Mutating a minibinder against a Kaistella thermonuclease family protein

The target is a thermonuclease family protein from Kaistella sp.

Target sequence: MEAKDQILRKISSEVVKVVDGDGLIVRNNLTKVEEEIRLYGIDAPELTPCRKLKQDESETQIAGGLLMKMAYESYDFMRSIIKPGDQVYILQEANNLKDRYGRTLAYIELENGKILNEVMVEAGYAKAYNKIICSELPKYQQLSLNAKTNKKGLYLYVDQF

Starting binder sequence: QKRTLEEGEEIVDLLIELVQEYREEKMNNEEFKKIQVIIELYYENGNFRVELKPKGKNKEAVKQLQEYVKEALKKRLQ

This is the structural model for those sequences.
């Protein structure tokens, strides 16, 4: 993919814990401030019963019990990639640091150079999500389509989530 | 003094601002629109470091961006 005209903020951080399939808590290695990260451009089934889970049931016609099972699989998959104490980079687009709810948006760059957001979508444990926009979204849309076509991850159970 | 720790994060945000200012000044020049800039705060050998990492096909434009930002940073930090 051609390099984009963009400014990226890249901050050395440590994983504190995985929250769900599209969120984690990290600690800035310089400031020691802990912060919850909402991953750019992806969405995973909701791990806890809440308004979003009920909205997902309505939009997808998938029973809440199956959505919860799928949410745990996305959560477990992310935990298989990152662990508390892991060193990562918080990679942010300078003009898109927070969403309208105040959540910190980022890509997570792993020690091996891979991007956690991309890994989640490529494996089918998250989908490309245009409501959390980012410059990599077109790539994630292609990866999501590929994961769906090849029945990867959660697409083993459903055609959409 | 804790100056270097807090200055490191503030320097990241200042560098972002300076790159944005440079781009606005050069917005009518397509060569500067194709420069990706990563501003990295990392830990190395007991120290936090901030690095400006511009990348682009036009090396002269990349060099001009680097020189502008570094000079402007010096003026802001004196």

The structures and binding effects described here, however plausible, were computed and not measured.

Trial 1. V19->A shortened a side chain in the binder's first helix that rested against target I7. The modelled interface improved, and this design became the baseline. Alanine still touched I7, and binder V37, on the first strand, now reached it too. The smaller residue probably let helix and strand close more snugly around the target's isoleucine.

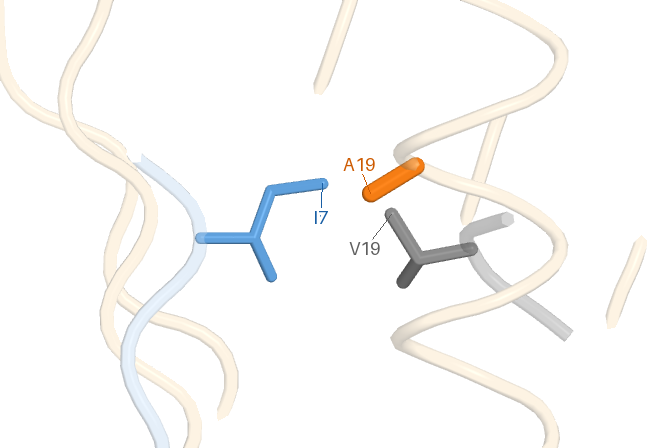
V19->A beside target I7, with the old side chain in gray, the new one in orange and target residues in blue. Each close-up shows one of several predicted models, with close polar atoms joined by dashes; the text follows the consensus of the predictions, so the two can differ.

Trial 2. R23->N + K34->D changed a first-helix arginine lying against target Q6 and I7, and a second-helix lysine with no lasting target contact. Predicted binding was greatly reduced. N23 only grazed I7, and D34 only grazed target K4 and D5, although binder I35 gained a backbone hydrogen bond with Q6. Asparagine may be too short and polar to cover I7, but either mutation could be responsible.

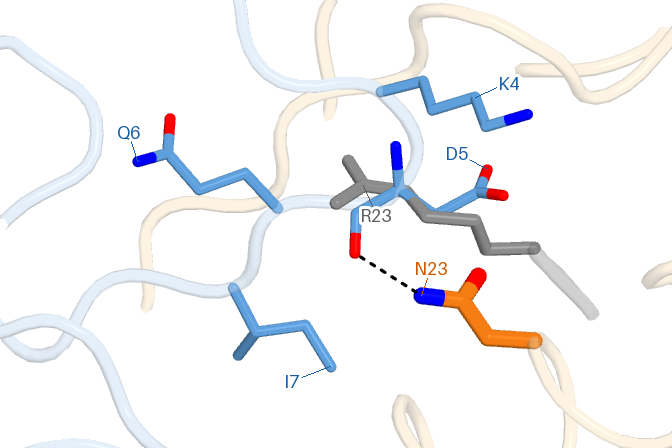
R23->N with target K4, D5, Q6 and I7.

Trial 3. Q36->N + E40->K altered the binder's first strand, which paired with the target's strand through backbone hydrogen bonds. Q36 had leaned on target L8, and E40 on target K10. The modelled interface deteriorated sharply. The variant could not be placed reliably, so no new contacts could be read. A lysine facing K10 would be expected to repel it, though the shorter residue at 36 may also have mattered.

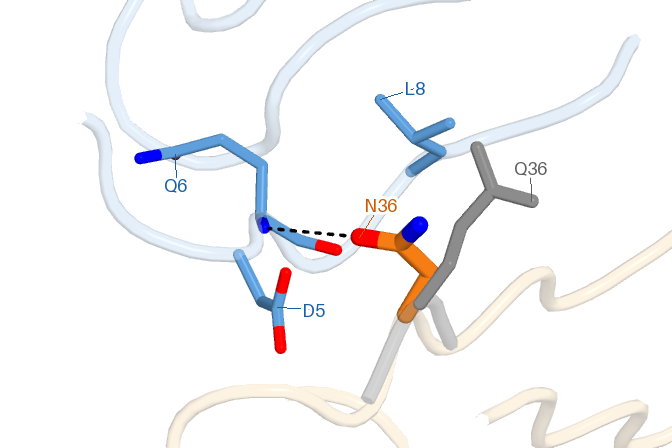
Q36->N with target D5, Q6 and L8.

Trial 4. R23->E + F48->L replaced the arginine over target Q6 and I7, along with a second-strand phenylalanine that touched target L30. Predicted binding was reduced. E23 made only glancing contact with target D5 and I7, and L48 lost the target, though binder Y43 now met L30. A carboxylate is a poor partner for both aspartate and isoleucine, and leucine has less reach than phenylalanine, so both mutations may have contributed.

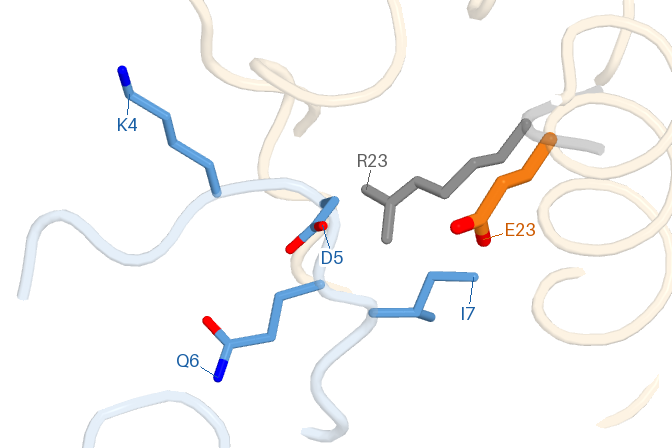
R23->E with target K4, D5, Q6 and I7.

Trial 5. R23->F + F48->Y put new aromatic side chains at the same positions, where arginine had met target Q6 and I7 and phenylalanine had met target L30. The modelled interface improved, and both mutations joined V19->A in the baseline. F23 lay against Q6 and I7, while Y48 just brushed L30. The backbone of binder F32, K33 and I35 now hydrogen-bonded to Q6. Binder K53 was no longer close to the like-charged target K10, and binder V37 gave up its contact with I7. A nonpolar ring plausibly covers I7 better than arginine does, but neither mutation was tested alone.

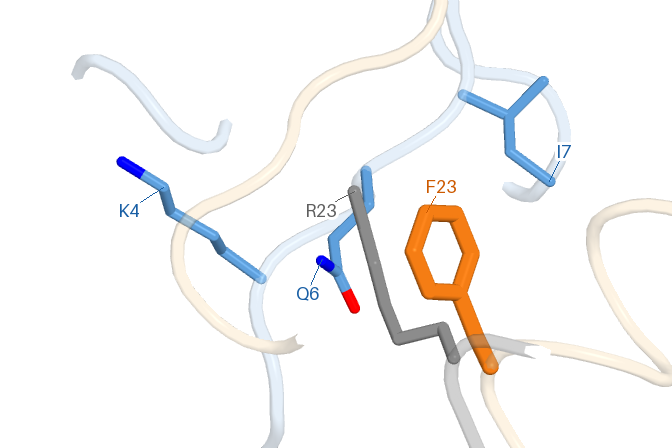
R23->F with target K4, Q6 and I7.

Trial 6. R3->K + L73->V made conservative changes in a loop near the binder's N terminus and in its third helix, neither in steady contact with the target. Predicted binding was reduced, and the baseline stood. The new residues made no contact either, so the interface offers no explanation. Valine favors helices less than leucine does and might have weakened the binder's own fold.

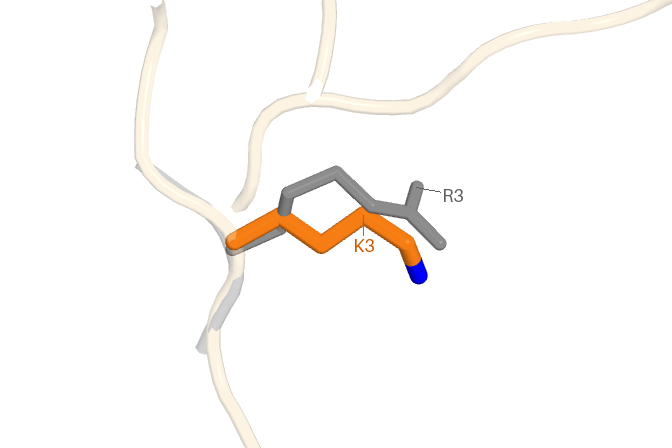
R3->K, with no target residue near enough to draw.

Trial 7. Y48->V removed the second-strand ring that lightly touched target L30. The modelled interface deteriorated. Valine made no lasting contact with the target. Since this mutation came alone, it suggests that a large side chain is useful here despite its marginal contact, perhaps because it also supports neighboring binder residues.

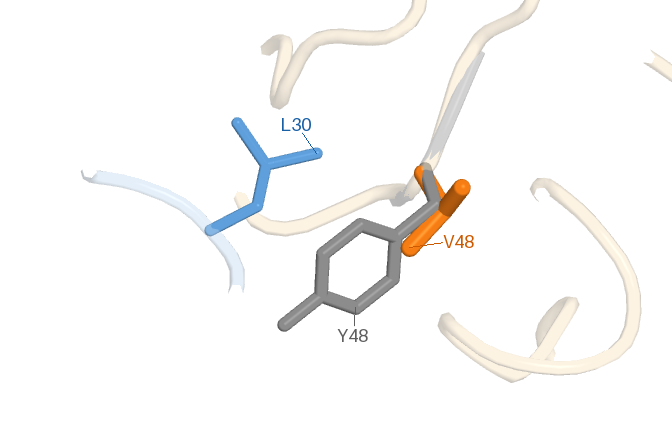
Y48->V with target L30.

Trial 8. K2->I + I16->V changed a loop lysine away from the target and a first-helix isoleucine nestled among target I7, R9 and A94. Predicted binding was essentially unchanged, and neither mutation was kept. Binder I2 made no contact, while V16 held on to I7 and A94 but lost R9. A slightly smaller hydrophobic residue apparently filled the site adequately.

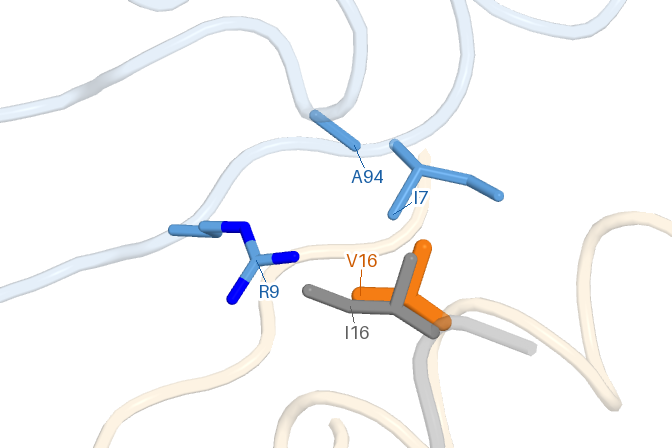
I16->V with target I7, R9 and A94.

Trial 9. K33->R + Q36->K replaced a second-helix lysine whose backbone hydrogen-bonded to target Q6, and the strand glutamine beside target L8. The modelled interface was about as good as the baseline, which stayed in place. R33 kept the backbone bond and reached target M1. K36 lay against Q6 and hydrogen-bonded to target S135 and the backbone of target D5. Binder Q20 gained contact with target K4 but lost its hydrogen bond to target N95. These gains and losses may have cancelled, especially as exposed polar bonds must compete with water.

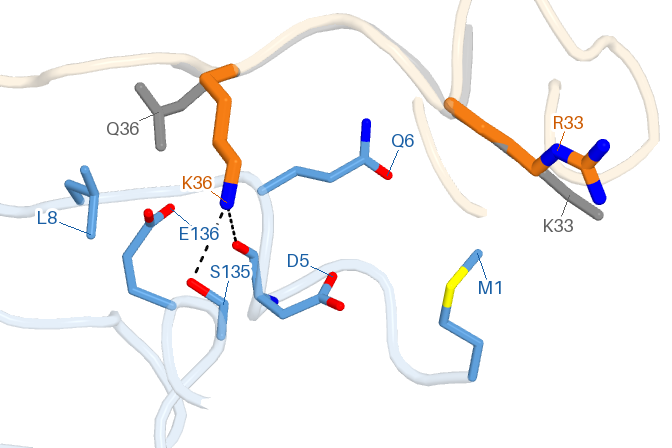
Q36->K and K33->R with target M1, D5, Q6, L8, S135 and E136.

Trial 10. I16->V + I39->V trimmed the helix residue touching target I7, R9 and A94, and a strand residue whose backbone paired with target L8 and K10. Predicted binding again stayed about level, so the baseline was retained. This time V16 kept I7 and R9 but not A94, and V39 preserved the pairing. Valine suits a strand well, and those hydrogen bonds do not involve the side chain.

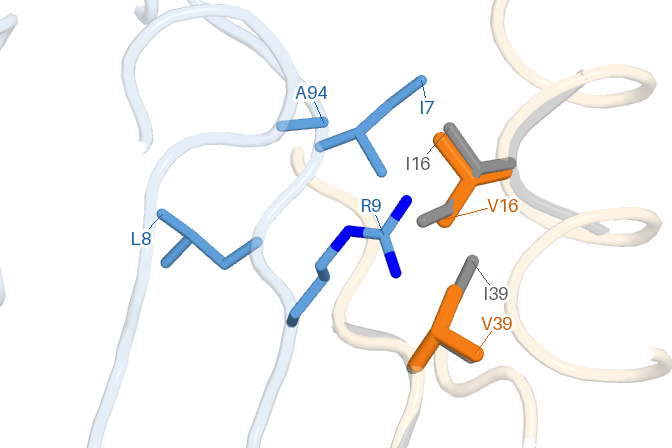
I39->V and I16->V with target I7, L8, R9 and A94.

Trial 11. E7->K reversed a charge on the binder's first helix, at a position with no steady target contact. The modelled interface deteriorated markedly. The lysine did not touch the target either. Binder I16 lost target A94, while binder E9 gained a salt bridge to target R9 and binder E40 a hydrogen bond to target Y89. These shifts do not explain so large a loss. Added positive charge might be unfavorable near a site bearing R9 and K10, or might disturb the binder itself.

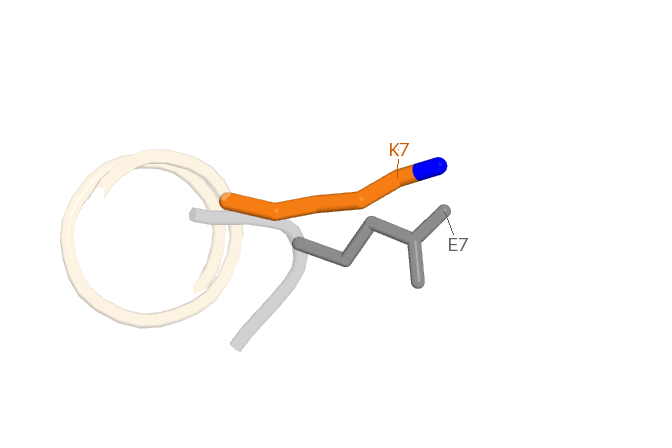
E7->K, with no target residue near enough to draw.

Trial 12. E9->R + I35->R put arginines in place of a first-helix glutamate that grazed target T31 and a loop isoleucine whose backbone bonded to target Q6. Predicted binding was severely reduced. No dependable arrangement of the complex emerged. Binder E9 had paired with target R9 in some models, so an arginine there could be repelled, while losing I35 could have unsettled the loop leading into the first strand. The two effects cannot be separated.

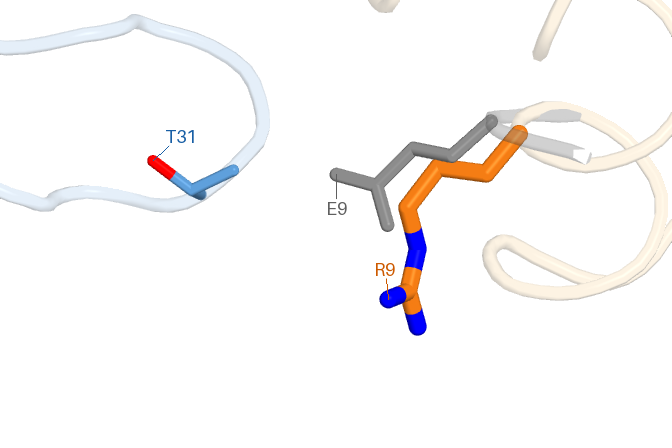
E9->R near target T31, with the variant laid onto the earlier design's pose.

Trial 13. F23->H + E40->Q exchanged the ring covering target Q6 and I7 and neutralized the glutamate against target K10. The modelled interface deteriorated. H23 touched target A3 instead, and the backbone bonds from binder F32, K33 and I35 to Q6 disappeared. Q40 still met K10, but binder K53 now sat close to that lysine too. A more polar ring and a lost negative charge are both plausible causes.

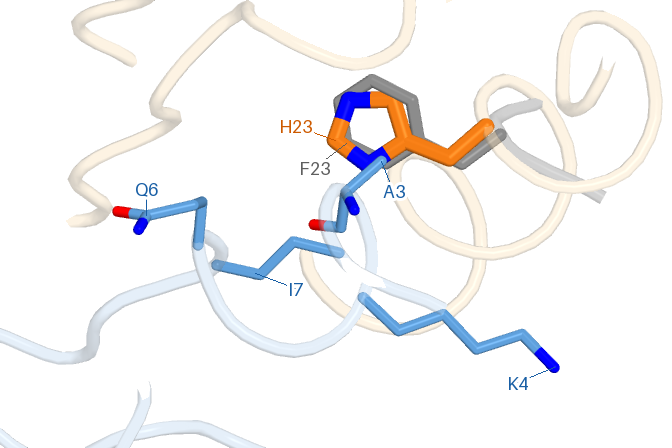
F23->H with target A3, K4, Q6 and I7.

Trial 14. Q20->F replaced a first-helix glutamine that lay against target I7 and hydrogen-bonded to target N95. Predicted binding was much reduced. The phenylalanine made neither contact and lay against target A3 and K4 instead. The N95 bond had been lost in trial 9 with no net cost, so the likelier problem was a bulky ring that did not fit beside I7.

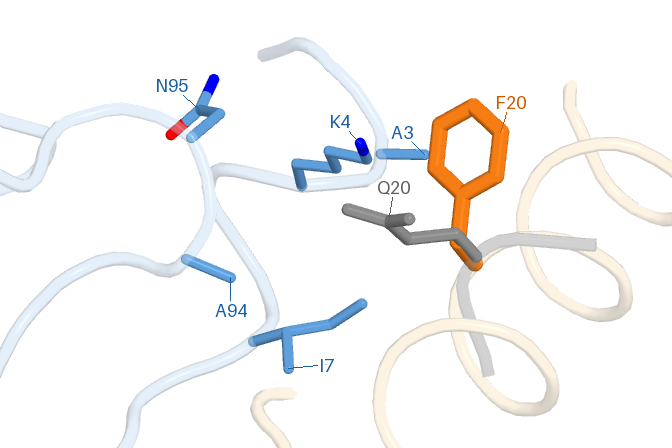
Q20->F with target A3, K4, I7, A94 and N95.

Trial 15. K33->L changed the second-helix residue that bonded to target Q6 through its backbone. The modelled interface neither improved nor deteriorated appreciably, and the mutation was not carried forward. The backbone of binder residues 33 to 35 now bonded to target D5, replacing the bonds this stretch had made to Q6. Binder F23 also touched D5, and binder Q20 lost its bond to target N95. The target's N-terminal segment seems able to meet this backbone in more than one way.

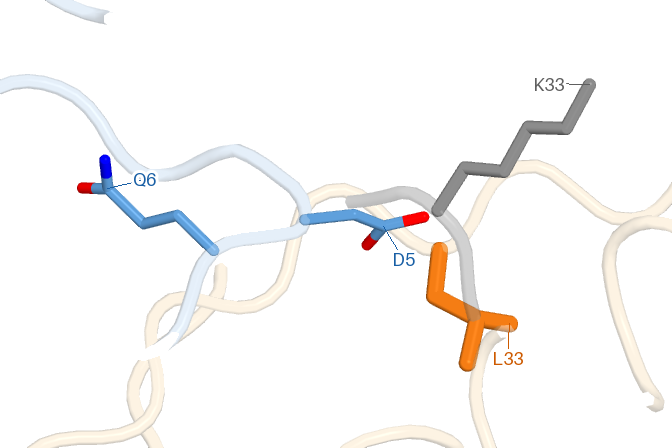
K33->L with target D5 and Q6.

Trial 16. I16->K + E40->D put a charge where isoleucine had sat among target I7, R9 and A94, and shortened the glutamate against target K10. Predicted binding was greatly reduced. K16 hydrogen-bonded to target N95 and the backbone of A94 but left I7 and R9. D40 still touched K10, yet binder L41 lost its backbone bond to that residue, binder K53 came close to it, and binder L5 lost target T31. The new polar bonds probably could not repay the lost hydrophobic packing, although the aspartate may share the blame.

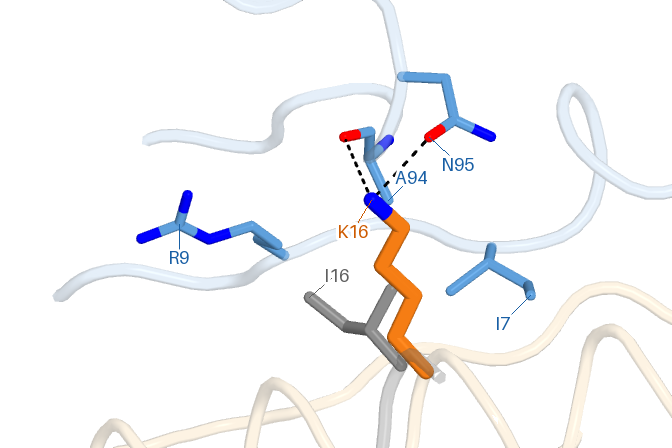
I16->K with target I7, R9, A94 and N95.

Trial 17. F23->L swapped the ring over target Q6 and I7 for an aliphatic side chain. Predicted binding was practically unchanged, and phenylalanine stayed in the baseline. Leucine kept both contacts and added target A3, while binder V37 touched I7 and binder Q20 no longer did. This suggests that position 23 needs nonpolar bulk more than aromaticity.

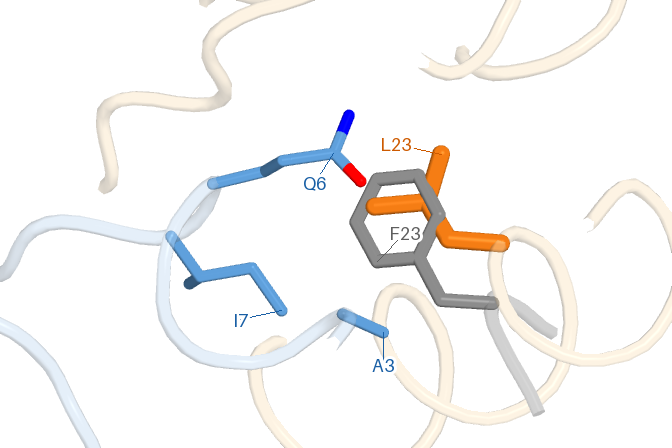
F23->L with target A3, Q6 and I7.

Trial 18. A19->F + L41->W enlarged the helix alanine against target I7 and the strand leucine that touched target I11 and L30 and paired with the backbone of target K10. The modelled interface deteriorated substantially. F19 still met I7. W41 kept L30 and the backbone bond but lost I11, and binder K53 moved near K10. Crowding at either position is plausible, and at 19 it would agree with the earlier gain from alanine.

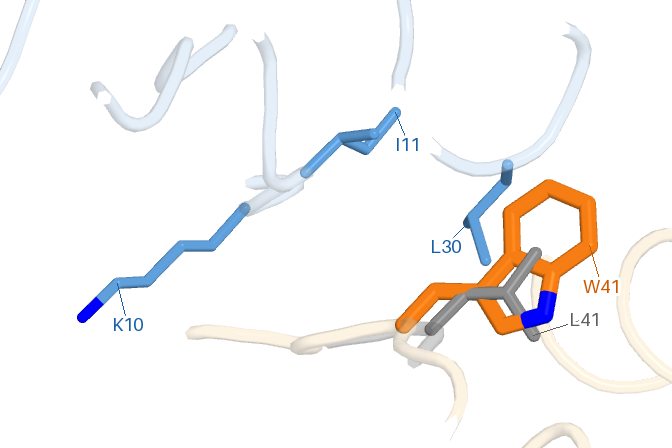
L41->W with target K10, I11 and L30.

Trial 19. L5->N + Y42->F changed a first-helix leucine resting on target L30 and T31, and a strand tyrosine that skimmed L30. Predicted binding was sharply reduced. N5 still touched L30 and hydrogen-bonded to its backbone but lost T31, while F42 lay against target Y89. Binder E9 gained contacts with target R9, N28 and T31, and binder I16 lost target A94. Weaker hydrophobic cover for L30 is a reasonable explanation, though the missing tyrosine hydroxyl may also have counted.

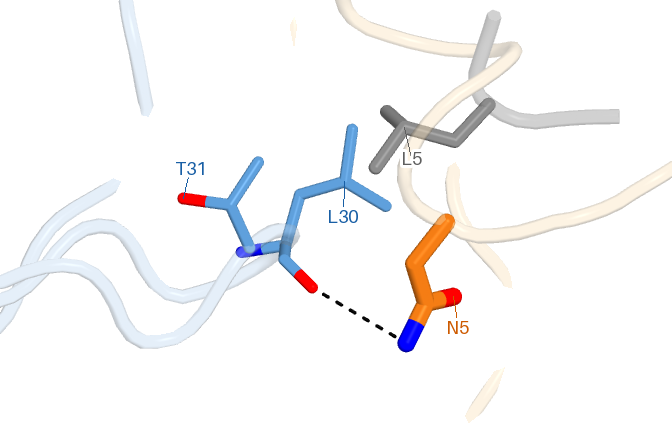
L5->N with target L30 and T31.

The best design overall came from trial 5 and carried V19->A + R23->F + F48->Y. Its predicted binding was greatly improved over the start, and its interface was modelled with confidence.

Final binder sequence: QKRTLEEGEEIVDLLIELAQEYFEEKMNNEEFKKIQVIIELYYENGNYRVELKPKGKNKEAVKQLQEYVKEALKKRLQ

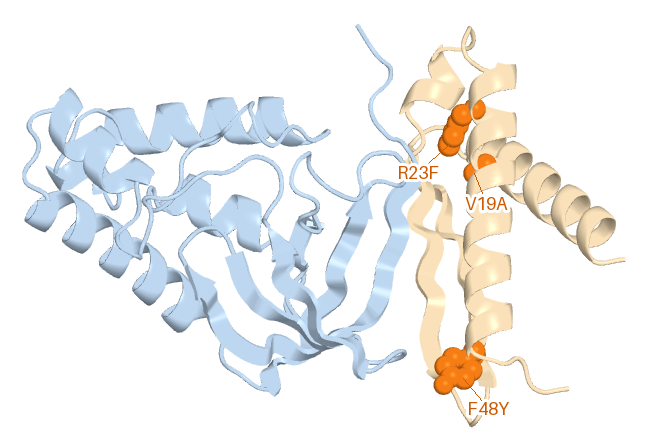
The final complex, with the target in pale blue, the binder in pale orange and side chains that differ from the start as orange spheres.

The predictions favor a binder that pairs a strand with the target and covers the hydrophobic residues alongside it. Binder V37, I39 and L41 supply backbone hydrogen bonds to target Q6, L8 and K10, while binder Q36 and I38 lie against L8. The backbone around binder 32 to 35 holds Q6, with considerable freedom in the side chain at 33.

Around target I7, the models favor isoleucine or valine at binder position 16, a small alanine at 19, glutamine over a bulky ring at 20, and phenylalanine or leucine at 23. Around target I11, L30 and T31, they favor keeping binder L5 and L41, with a large aromatic residue at 48. Glutamate appears best at binder 40, opposite target K10, although it was only ever changed alongside another residue.

The predictions argue against added positive charge at binder 7 and, less certainly, at 9 and 40. Paired mutations also caution against trading hydrophobic residues for polar ones at 5, 16 and 23, or forcing large rings into 19 and 41. Extra hydrogen bonds did not rescue the modelled interface where nonpolar packing was given up.